Interviewer: What surface of the target does this binder cover?

Designer: A mostly helical face of a tail assembly chaperone from Caudoviricetes, where aromatic and aliphatic side chains lie among polar and charged ones. The binder is a nanobody. Every structure and effect described here comes from computation, not measurement.

Interviewer: The target sequence is: MLDLAKIAVDPKLSQEGVWAEFWGGRFLLARRGPAYQARLGELYLEKKDLIKSDTKEGTEALMEIYQRSFADTVLLNWEGVSDEGVEIEFSPEAAFKVLSDPRLAELTTFLEQFSLNHSNYREAAEAEVADNVKSTAVS

The starting nanobody is: QVQLQESGGGLVQAGGSLRLSCAASGSTLGIGLMGWYRQAPGKQRELVAVIIGGFIFYADSVKGRFTISRDNAKNTVYLQMDSLRPEDTAVYYCNAFDPVGGGTLYWGQGTQVTVSS

Structure prediction before any mutation:
């Protein structure tokens, strides 16, 4: 029997975010939703003439507005992030630099896929994440 | 990988209508932008219509005559083209952007639309 409460996303987790771990760094990720979509529309309007051109610069601008929308609305915070041993404080600009670095595609893919997976934003998912944090010695 | 397949092109007389379809298949989760471009012989490919972030944008040359729509369940975008003119003659390309992994822009192979007077 389908219990709708078990498959429903939690609006509070969706907006306030869920902590995800990647290689010892922690990333606070909202669920990709209305804010991300609205920001994309704003950024598209700003760049539409460039994006509509069939050029490398137009394609790069399209990639940028997605990266910026994600940095502005989905990646809300991080902890334990450094570059060559120097800790990086979270900011939307720091987030954009990380998200737009092609050398970091494995991280970017993880963050994007996490934010799209509804199972990460259910009430039970919050409990599972907390259990995993308590048993850090496992993995 | 995402594959895009256009269909619905053909020969039509001026004033007529056509409906283009573009079906996305493969790893389609997370696809955001979908749109239509066209390229006439000797010209640069130009935007016709796009759906991004729940918003729809049209080129001025087609506004009021063309309608883009998207069926998210089928990952299919449509272009309804009414009141066609000879200057609408072009190869019409569908595209889709997948932001996962830093972003990939996919293009279809194109479908020919020819509008005769």
């Amino acid at each position: 029997m389908l219990d709708l409460a078990k498959i429903a996303v939690d609006p509070k987790l969706s907006q306030e975010g869920v902590w995800a771990e990647f290689w010892g760094g922690r990333f606070l990720l909202a669920r990709r939703g209305p804010a991300y979509q609205a920001r994309l529309g704003e950024l598209y309007l700003e760049k539409k003439d460039l994006i509509k051109s069939d050029t490398k610069e137009g394609t790069e601008a399209l990639m940028e507005i997605y990266q910026r929308s994600f940095a502005d609305t989905v990646l809300l915070n991080w902890e334990g992030v450094s570059d060559e041993g120097v800790e990086i404080e979270f900011s939307p600009e720091a987030a954009f630099k990380v998200l737009s670095d092609p050398r970091l595609a494995e991280l970017t893919t993880f963050l994007e896929q996490f934010s799209l997976n509804h199972s990460n934003y259910r009430e039970a998912a919050e409990a599972e994440v907390a259990d995993n944090v308590k048993s850090t010695a496992v993995s | 990988q995402v594959q895009l397949q256009e269909s619905g092109g053909g020969l039509v007389q001026a004033g007529g209508s056509l409906r283009l379809s573009c079906a996305a298949s493969g790893s389609t989760l997370g696809i955001g932008l979908m749109g239509w471009y066209r390229q006439a012989p000797g010209k640069q490919r130009e935007l016709v219509a796009v759906i991004i972030g729940g918003f729809i944008f049209y080129a001025d040359s087609v506004k009021g005559r063309f309608t883009i729509s998207r069926d998210n369940a089928k990952n299919t975008v449509y272009l309804q083209m009414d009141s066609l003119r000879p200057e609408d003659t072009a190869v019409y390309y569908c595209n889709a952007f997948d932001p996962v992994g830093g972003g990939t822009l996919y293009w279809g192979q194109g479908t020919q639309v020819t509008v005769s007077s």

Numbering runs sequentially along each chain, with no antibody scheme. Each variant is compared with the reference, the best design so far. In binder CDR2, G53 only grazes target Q37. What happens to binding with G53H?

Designer: It probably deteriorates. The histidine rests against Q37, and the backbone of binder G32 gains a hydrogen bond to target Y66, so the contacts don't explain the decline. The loop may need glycine's small size or flexibility.

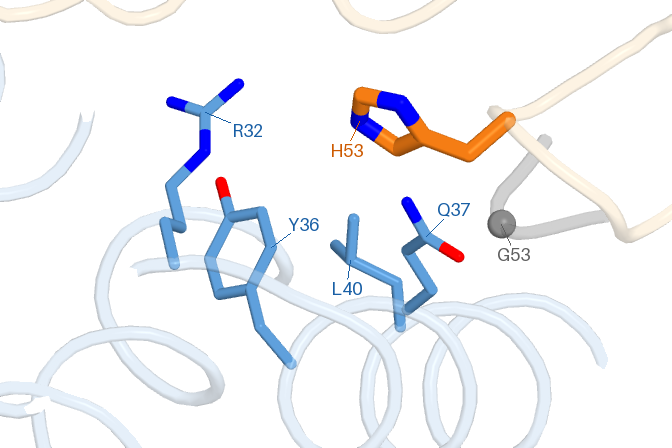
G53H near target R32, Y36, Q37 and L40, with the old side chain gray, the new one orange and target residues blue. The close-ups each come from a single predicted structure, whose polar contacts are dashed; the description keeps to bonds found in a majority of the models.

Interviewer: In CDR3, L105 lightly brushes target T59 and L62. Is binding impaired by L105Y?

Designer: Yes, it's predicted to be. The tyrosine lies against L62, but a large, rigid ring may fit this spot poorly. The starting design remains the reference.

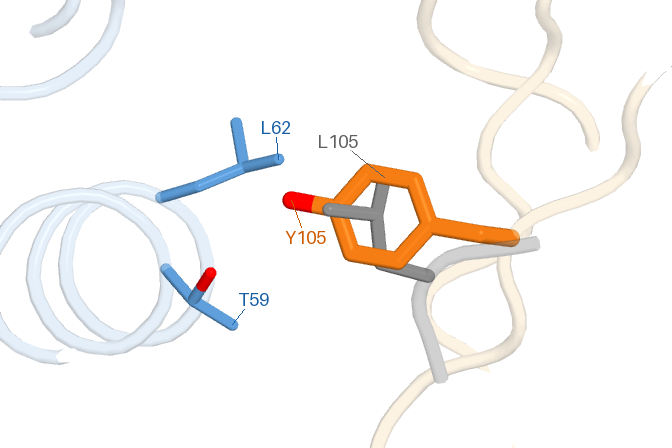
L105Y beside target T59 and L62.

Interviewer: Binder I52 sits against target Y44 and Y66. Binder V100 contacts target T109 and Q113, and its backbone hydrogen-bonds to E112. Might I52V+V100D be expected to bind more poorly?

Designer: Yes, far poorer binding is expected, and no reliable binding arrangement emerges. Valine may leave a gap beside the tyrosines, and aspartate may be repelled by E112. Either mutation could be responsible, and neither is kept.

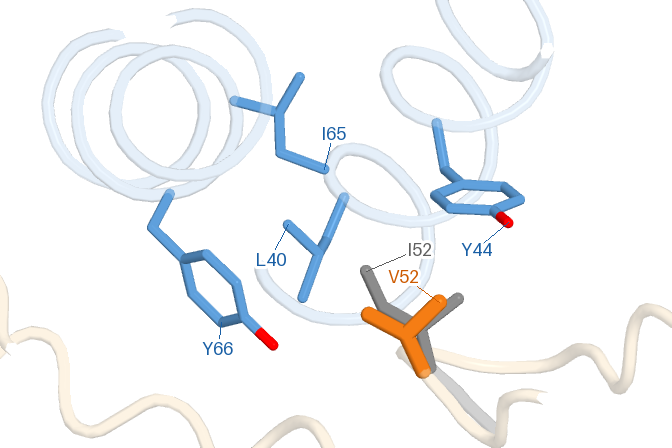
I52V among target L40, Y44, I65 and Y66.

Interviewer: In CDR3, G103 hardly reaches target M63, and L105 still skims target T59 and L62. Would G103K+L105R be worth keeping?

Designer: Yes, predicted binding improves, and this becomes the reference. K103 lies against M63, while R105 hydrogen-bonds to T59 and the backbone of target I51. Binder F55 also picks up target A38, though the backbone of binder G101 loses its hydrogen bonds to target T109 and E112. Lysine's aliphatic stem plausibly suits methionine, and arginine offers hydrogen-bond donors that leucine lacks, but this variant can't divide the credit.

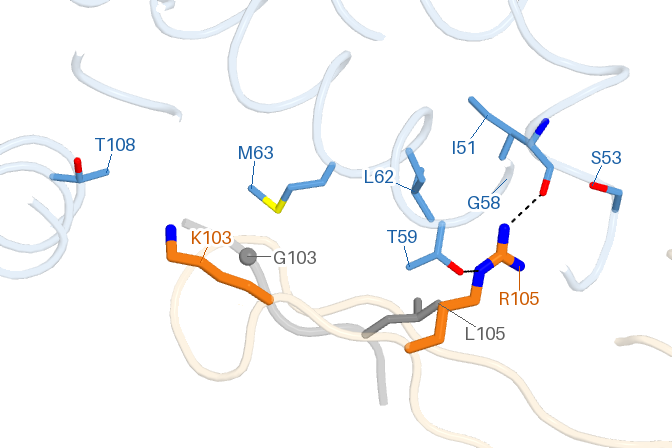
G103K+L105R with target I51, T59, L62 and M63.

Interviewer: Binder G53 now sits just within reach of target Q37 and L40. If we make G53A, do we lose affinity?

Designer: Yes, predicted affinity falls, although alanine makes closer contact with those residues. Since a methyl group and a histidine ring both cost something, I infer that the position needs very little bulk or a backbone shape that favors glycine. G53 stays.

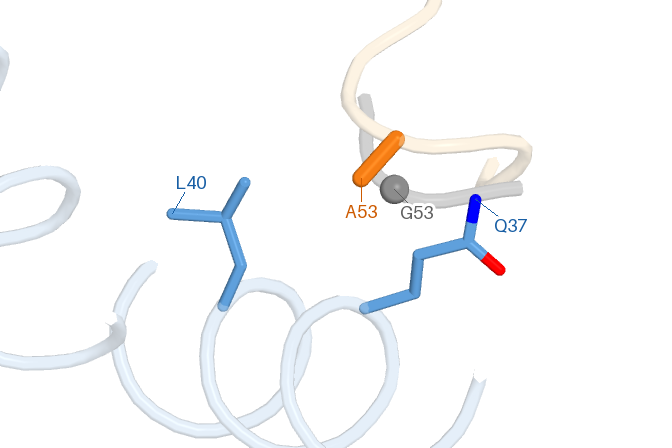
G53A next to target Q37 and L40.

Interviewer: Binder F57 rests on target Y44 and L45, and binder P99 on target M63 and Y66. What happens to binding with F57M+P99L?

Designer: It probably deteriorates sharply, so the pair is dropped. The nanobody can't be placed with confidence, leaving no new contacts to interpret. Losing a flat aromatic face in CDR2, loosening CDR3 by removing proline, or both could account for it.

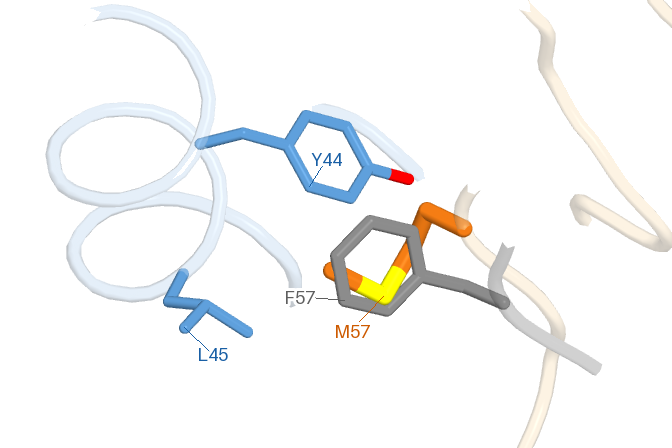
F57M beside target Y44 and L45.

Interviewer: Take that proline alone, with its contacts to target M63 and Y66. Is binding impaired by P99Q?

Designer: Yes, in the prediction it is. Glutamine stays against Y66 and hydrogen-bonds to target Y36, and binder R105 gains a bond to the backbone of target G58, but this position's M63 contact goes. Proline's rigidity and nonpolar fit seem to be worth more than the added hydrogen bonds, and it remains.

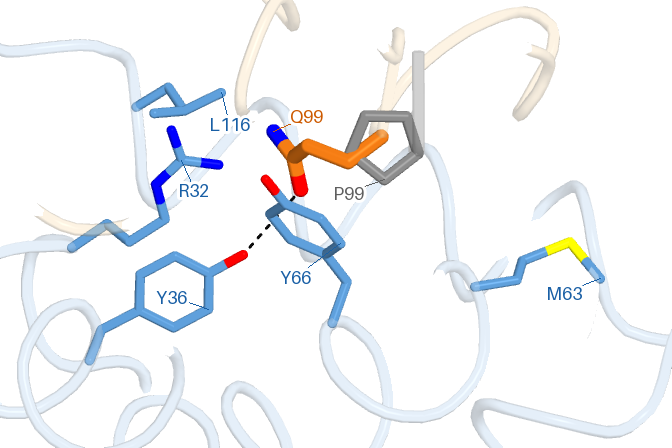
P99Q among target R32, Y36, M63, Y66 and L116.

Interviewer: Binder F57 still covers target Y44 and L45, and binder V100 now leans on target E112. Might F57I+V100A bind more poorly?

Designer: Yes, much poorer binding is expected, so the reference stands. Isoleucine still reaches Y44 and L45, whereas alanine scarcely meets E112. Both side chains shrink, so less surface is probably buried, though I can't say which loss matters more.

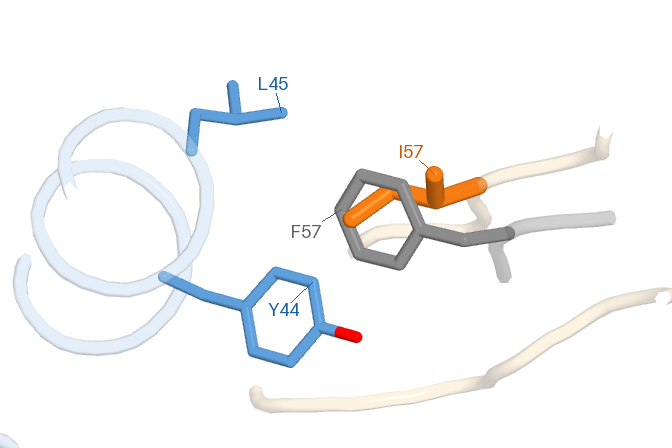
F57I with target Y44 and L45.

Interviewer: Binder F55 lies over target A38 and G41, and binder R105 hydrogen-bonds to target T59 and the I51 backbone. Would F55N+R105E be worth adopting?

Designer: No, predicted binding declines steeply, with no trustworthy placement of the nanobody. Glutamate can't donate hydrogen bonds to backbone carbonyls as arginine does, and it brings negative charge toward target D54. That is a plausible cause, but an aromatic ring disappears at the same time.

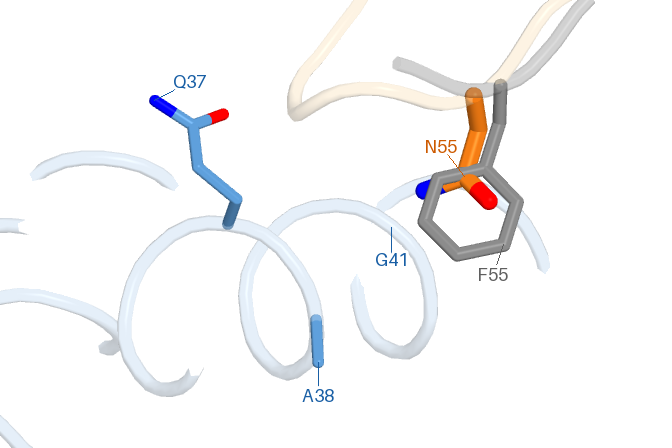
F55N near target Q37, A38 and G41.

Interviewer: In CDR1, G32 makes only glancing contact with target Y66. If we make G32E, do we lose affinity?

Designer: No, we're predicted to gain it, and this is the new reference. The glutamate forms a salt bridge with target R32, hydrogen-bonds to target Q37, and fits against Y36, L40 and Y66. The backbone of binder G30 also bonds to R32, while binder I52 loses its Y66 contact. The likely benefit is that the glutamate's stem fills space glycine leaves empty, while its charged tip finds complementary partners.

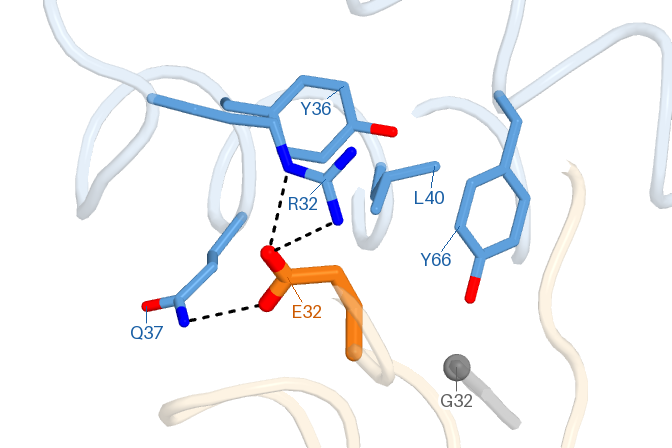
G32E among target R32, Y36, Q37, L40 and Y66.

Interviewer: In this reference, binder F55 contacts target G41, Y44 and L45. What happens to binding with F55L?

Designer: It probably weakens, so leucine isn't adopted. It keeps G41 but no longer reaches Y44 or L45. It seems to give up the ring's coverage without supplying another kind of interaction.

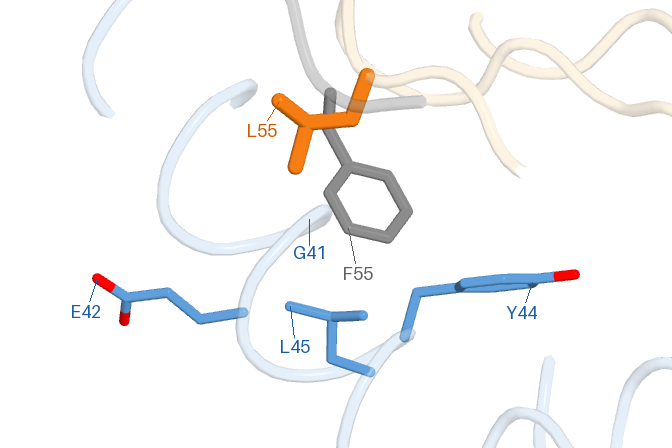
F55L beside target G41, E42, Y44 and L45.

Interviewer: L29, in CDR1, touches target L116. Is binding impaired by L29I?

Designer: No, it's predicted to stay about the same. Isoleucine makes no consistent contact with the target, which suggests that the L116 contact contributes little. With no clear gain, the reference keeps L29.

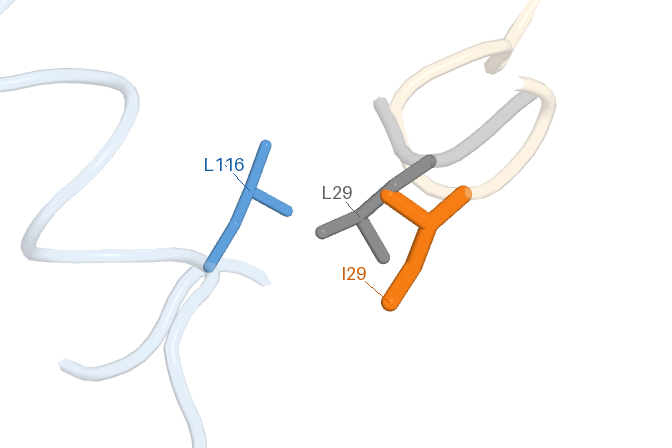
L29I near target L116.

Interviewer: Binder R105 currently hydrogen-bonds to target T59. Might R105T be expected to bind more poorly?

Designer: Yes, poorer binding is expected. Threonine only brushes T59. It can form hydrogen bonds, but it's probably too short to make them here. This single mutation shows that arginine matters to the prediction in its own right, and it stays.

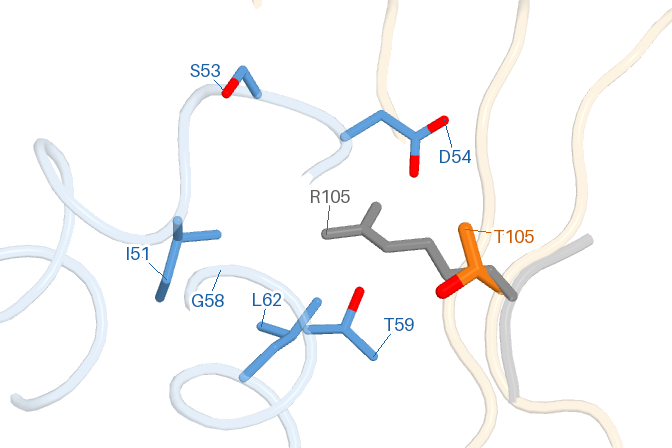
R105T with target I51, S53, D54, G58, T59 and L62.

Interviewer: Binder F55 still lies across target G41, Y44 and L45, with binder V100 against target E112. Would F55N+V100I be worth keeping?

Designer: Yes, modelled binding improves, and both mutations enter the reference. N55 keeps the G41 contact and hydrogen-bonds to the backbone of target Q37. I100 stays against E112, and binder I52 regains target Y66. Unlike leucine, asparagine may repay the loss of the ring with a polar bond, and isoleucine may bury more surface than valine, but neither effect is isolated. Since N55 is tolerated here, R105E looks the likelier problem in F55N+R105E.

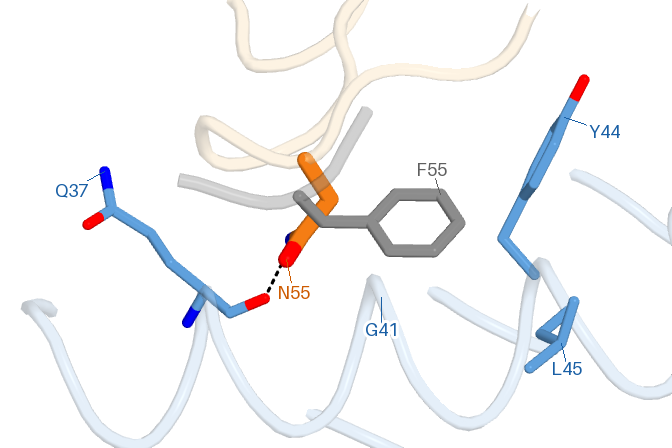
F55N with target Q37, G41, Y44 and L45.

Interviewer: Binder E32 pairs with target R32, hydrogen-bonds to Q37 and contacts Y36, L40 and Y66. Binder R105 now bonds to target T59 and the backbones of I51, S53 and G58. If we make E32G+R105E, do we lose affinity?

Designer: Yes, predicted affinity falls a long way, and no dependable complex emerges, so neither is kept. The pair presumably removes polar anchors from both CDR1 and CDR3. Earlier references form a modelled complex with G32, which again casts suspicion on glutamate at 105 without isolating it.

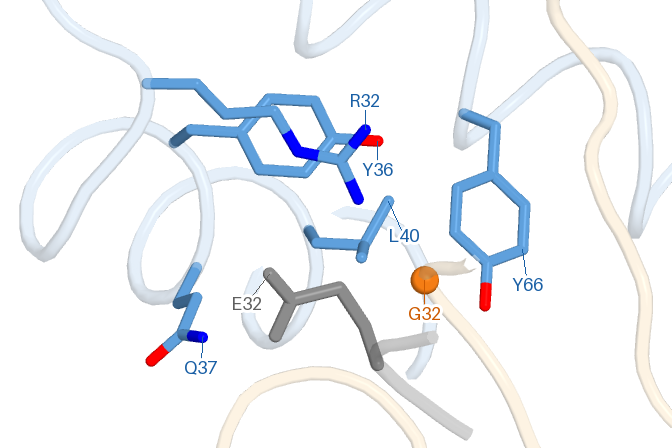
E32G among target R32, Y36, Q37, L40 and Y66.

Interviewer: Binder I31 just grazes target R32, while binder I52 nestles against target L40, Y44 and Y66. What happens to binding with I31Y+I52F?

Designer: It probably deteriorates severely, and the nanobody's position becomes uncertain, so the reference is unchanged. Phenylalanine may overcrowd a space that isoleucine fits, though the tyrosine could also disturb CDR1.

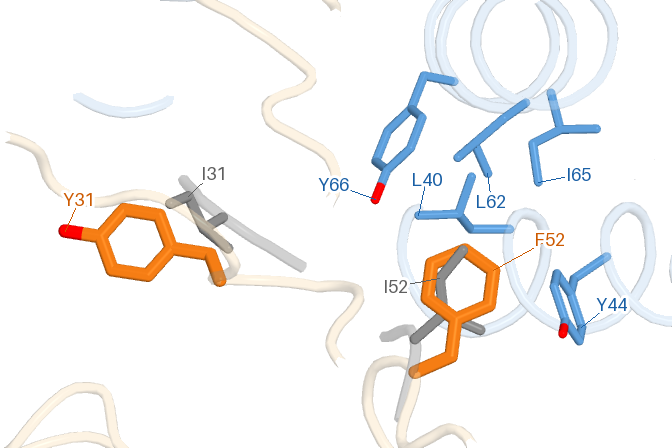
I31Y+I52F with target L40, Y44, L62, I65 and Y66.

Interviewer: Which design comes out best overall?

Designer: The one carrying G32E+F55N+V100I+G103K+L105R. It's predicted to bind far better than the start, with a confidently modelled interface.

Its sequence is: QVQLQESGGGLVQAGGSLRLSCAASGSTLGIELMGWYRQAPGKQRELVAVIIGGNIFYADSVKGRFTISRDNAKNTVYLQMDSLRPEDTAVYYCNAFDPIGGKTRYWGQGTQVTVSS

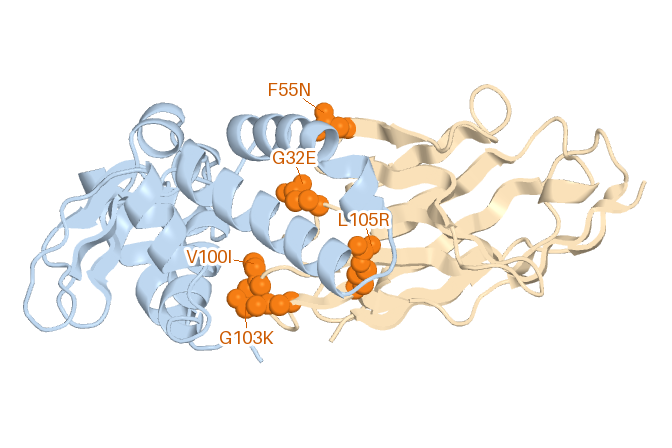
The whole final complex, with the target pale blue, the binder pale orange and side chains that differ from the start as orange spheres.

Interviewer: What does this target want from a binder?

Designer: The predictions favor a nonpolar center flanked by polar anchors. Binder L33, V50, I52, F57, F97 and P99 cover the patch formed by target L40, Y44, L45, L62, M63 and Y66. Framework residues extend the interface, with binder Y37 and L47 meeting target K52, and binder R45 and W107 meeting target D54, although no variant tests them.

The best-supported anchors are a glutamate at binder position 32, facing target R32 and Q37, and an arginine at 105, long enough to reach target T59 and the nearby backbone. Single mutations also favor keeping the binder's glycine at 53 and proline at 99. Asparagine at 55, isoleucine at 100 and lysine at 103 are favored only as members of pairs, while position 29 accepts leucine or isoleucine.

The predictions argue against added bulk at 53, leucine at 55, and tyrosine or threonine at 105. Less certainly, because the evidence comes from paired mutations, they disfavor acidic residues at 100 or 105, shrinking 100, resizing I52 and removing the ring of F57. Extra contacts alone don't ensure better predicted binding, as a side chain apparently has to suit its own loop as well as the target surface it faces.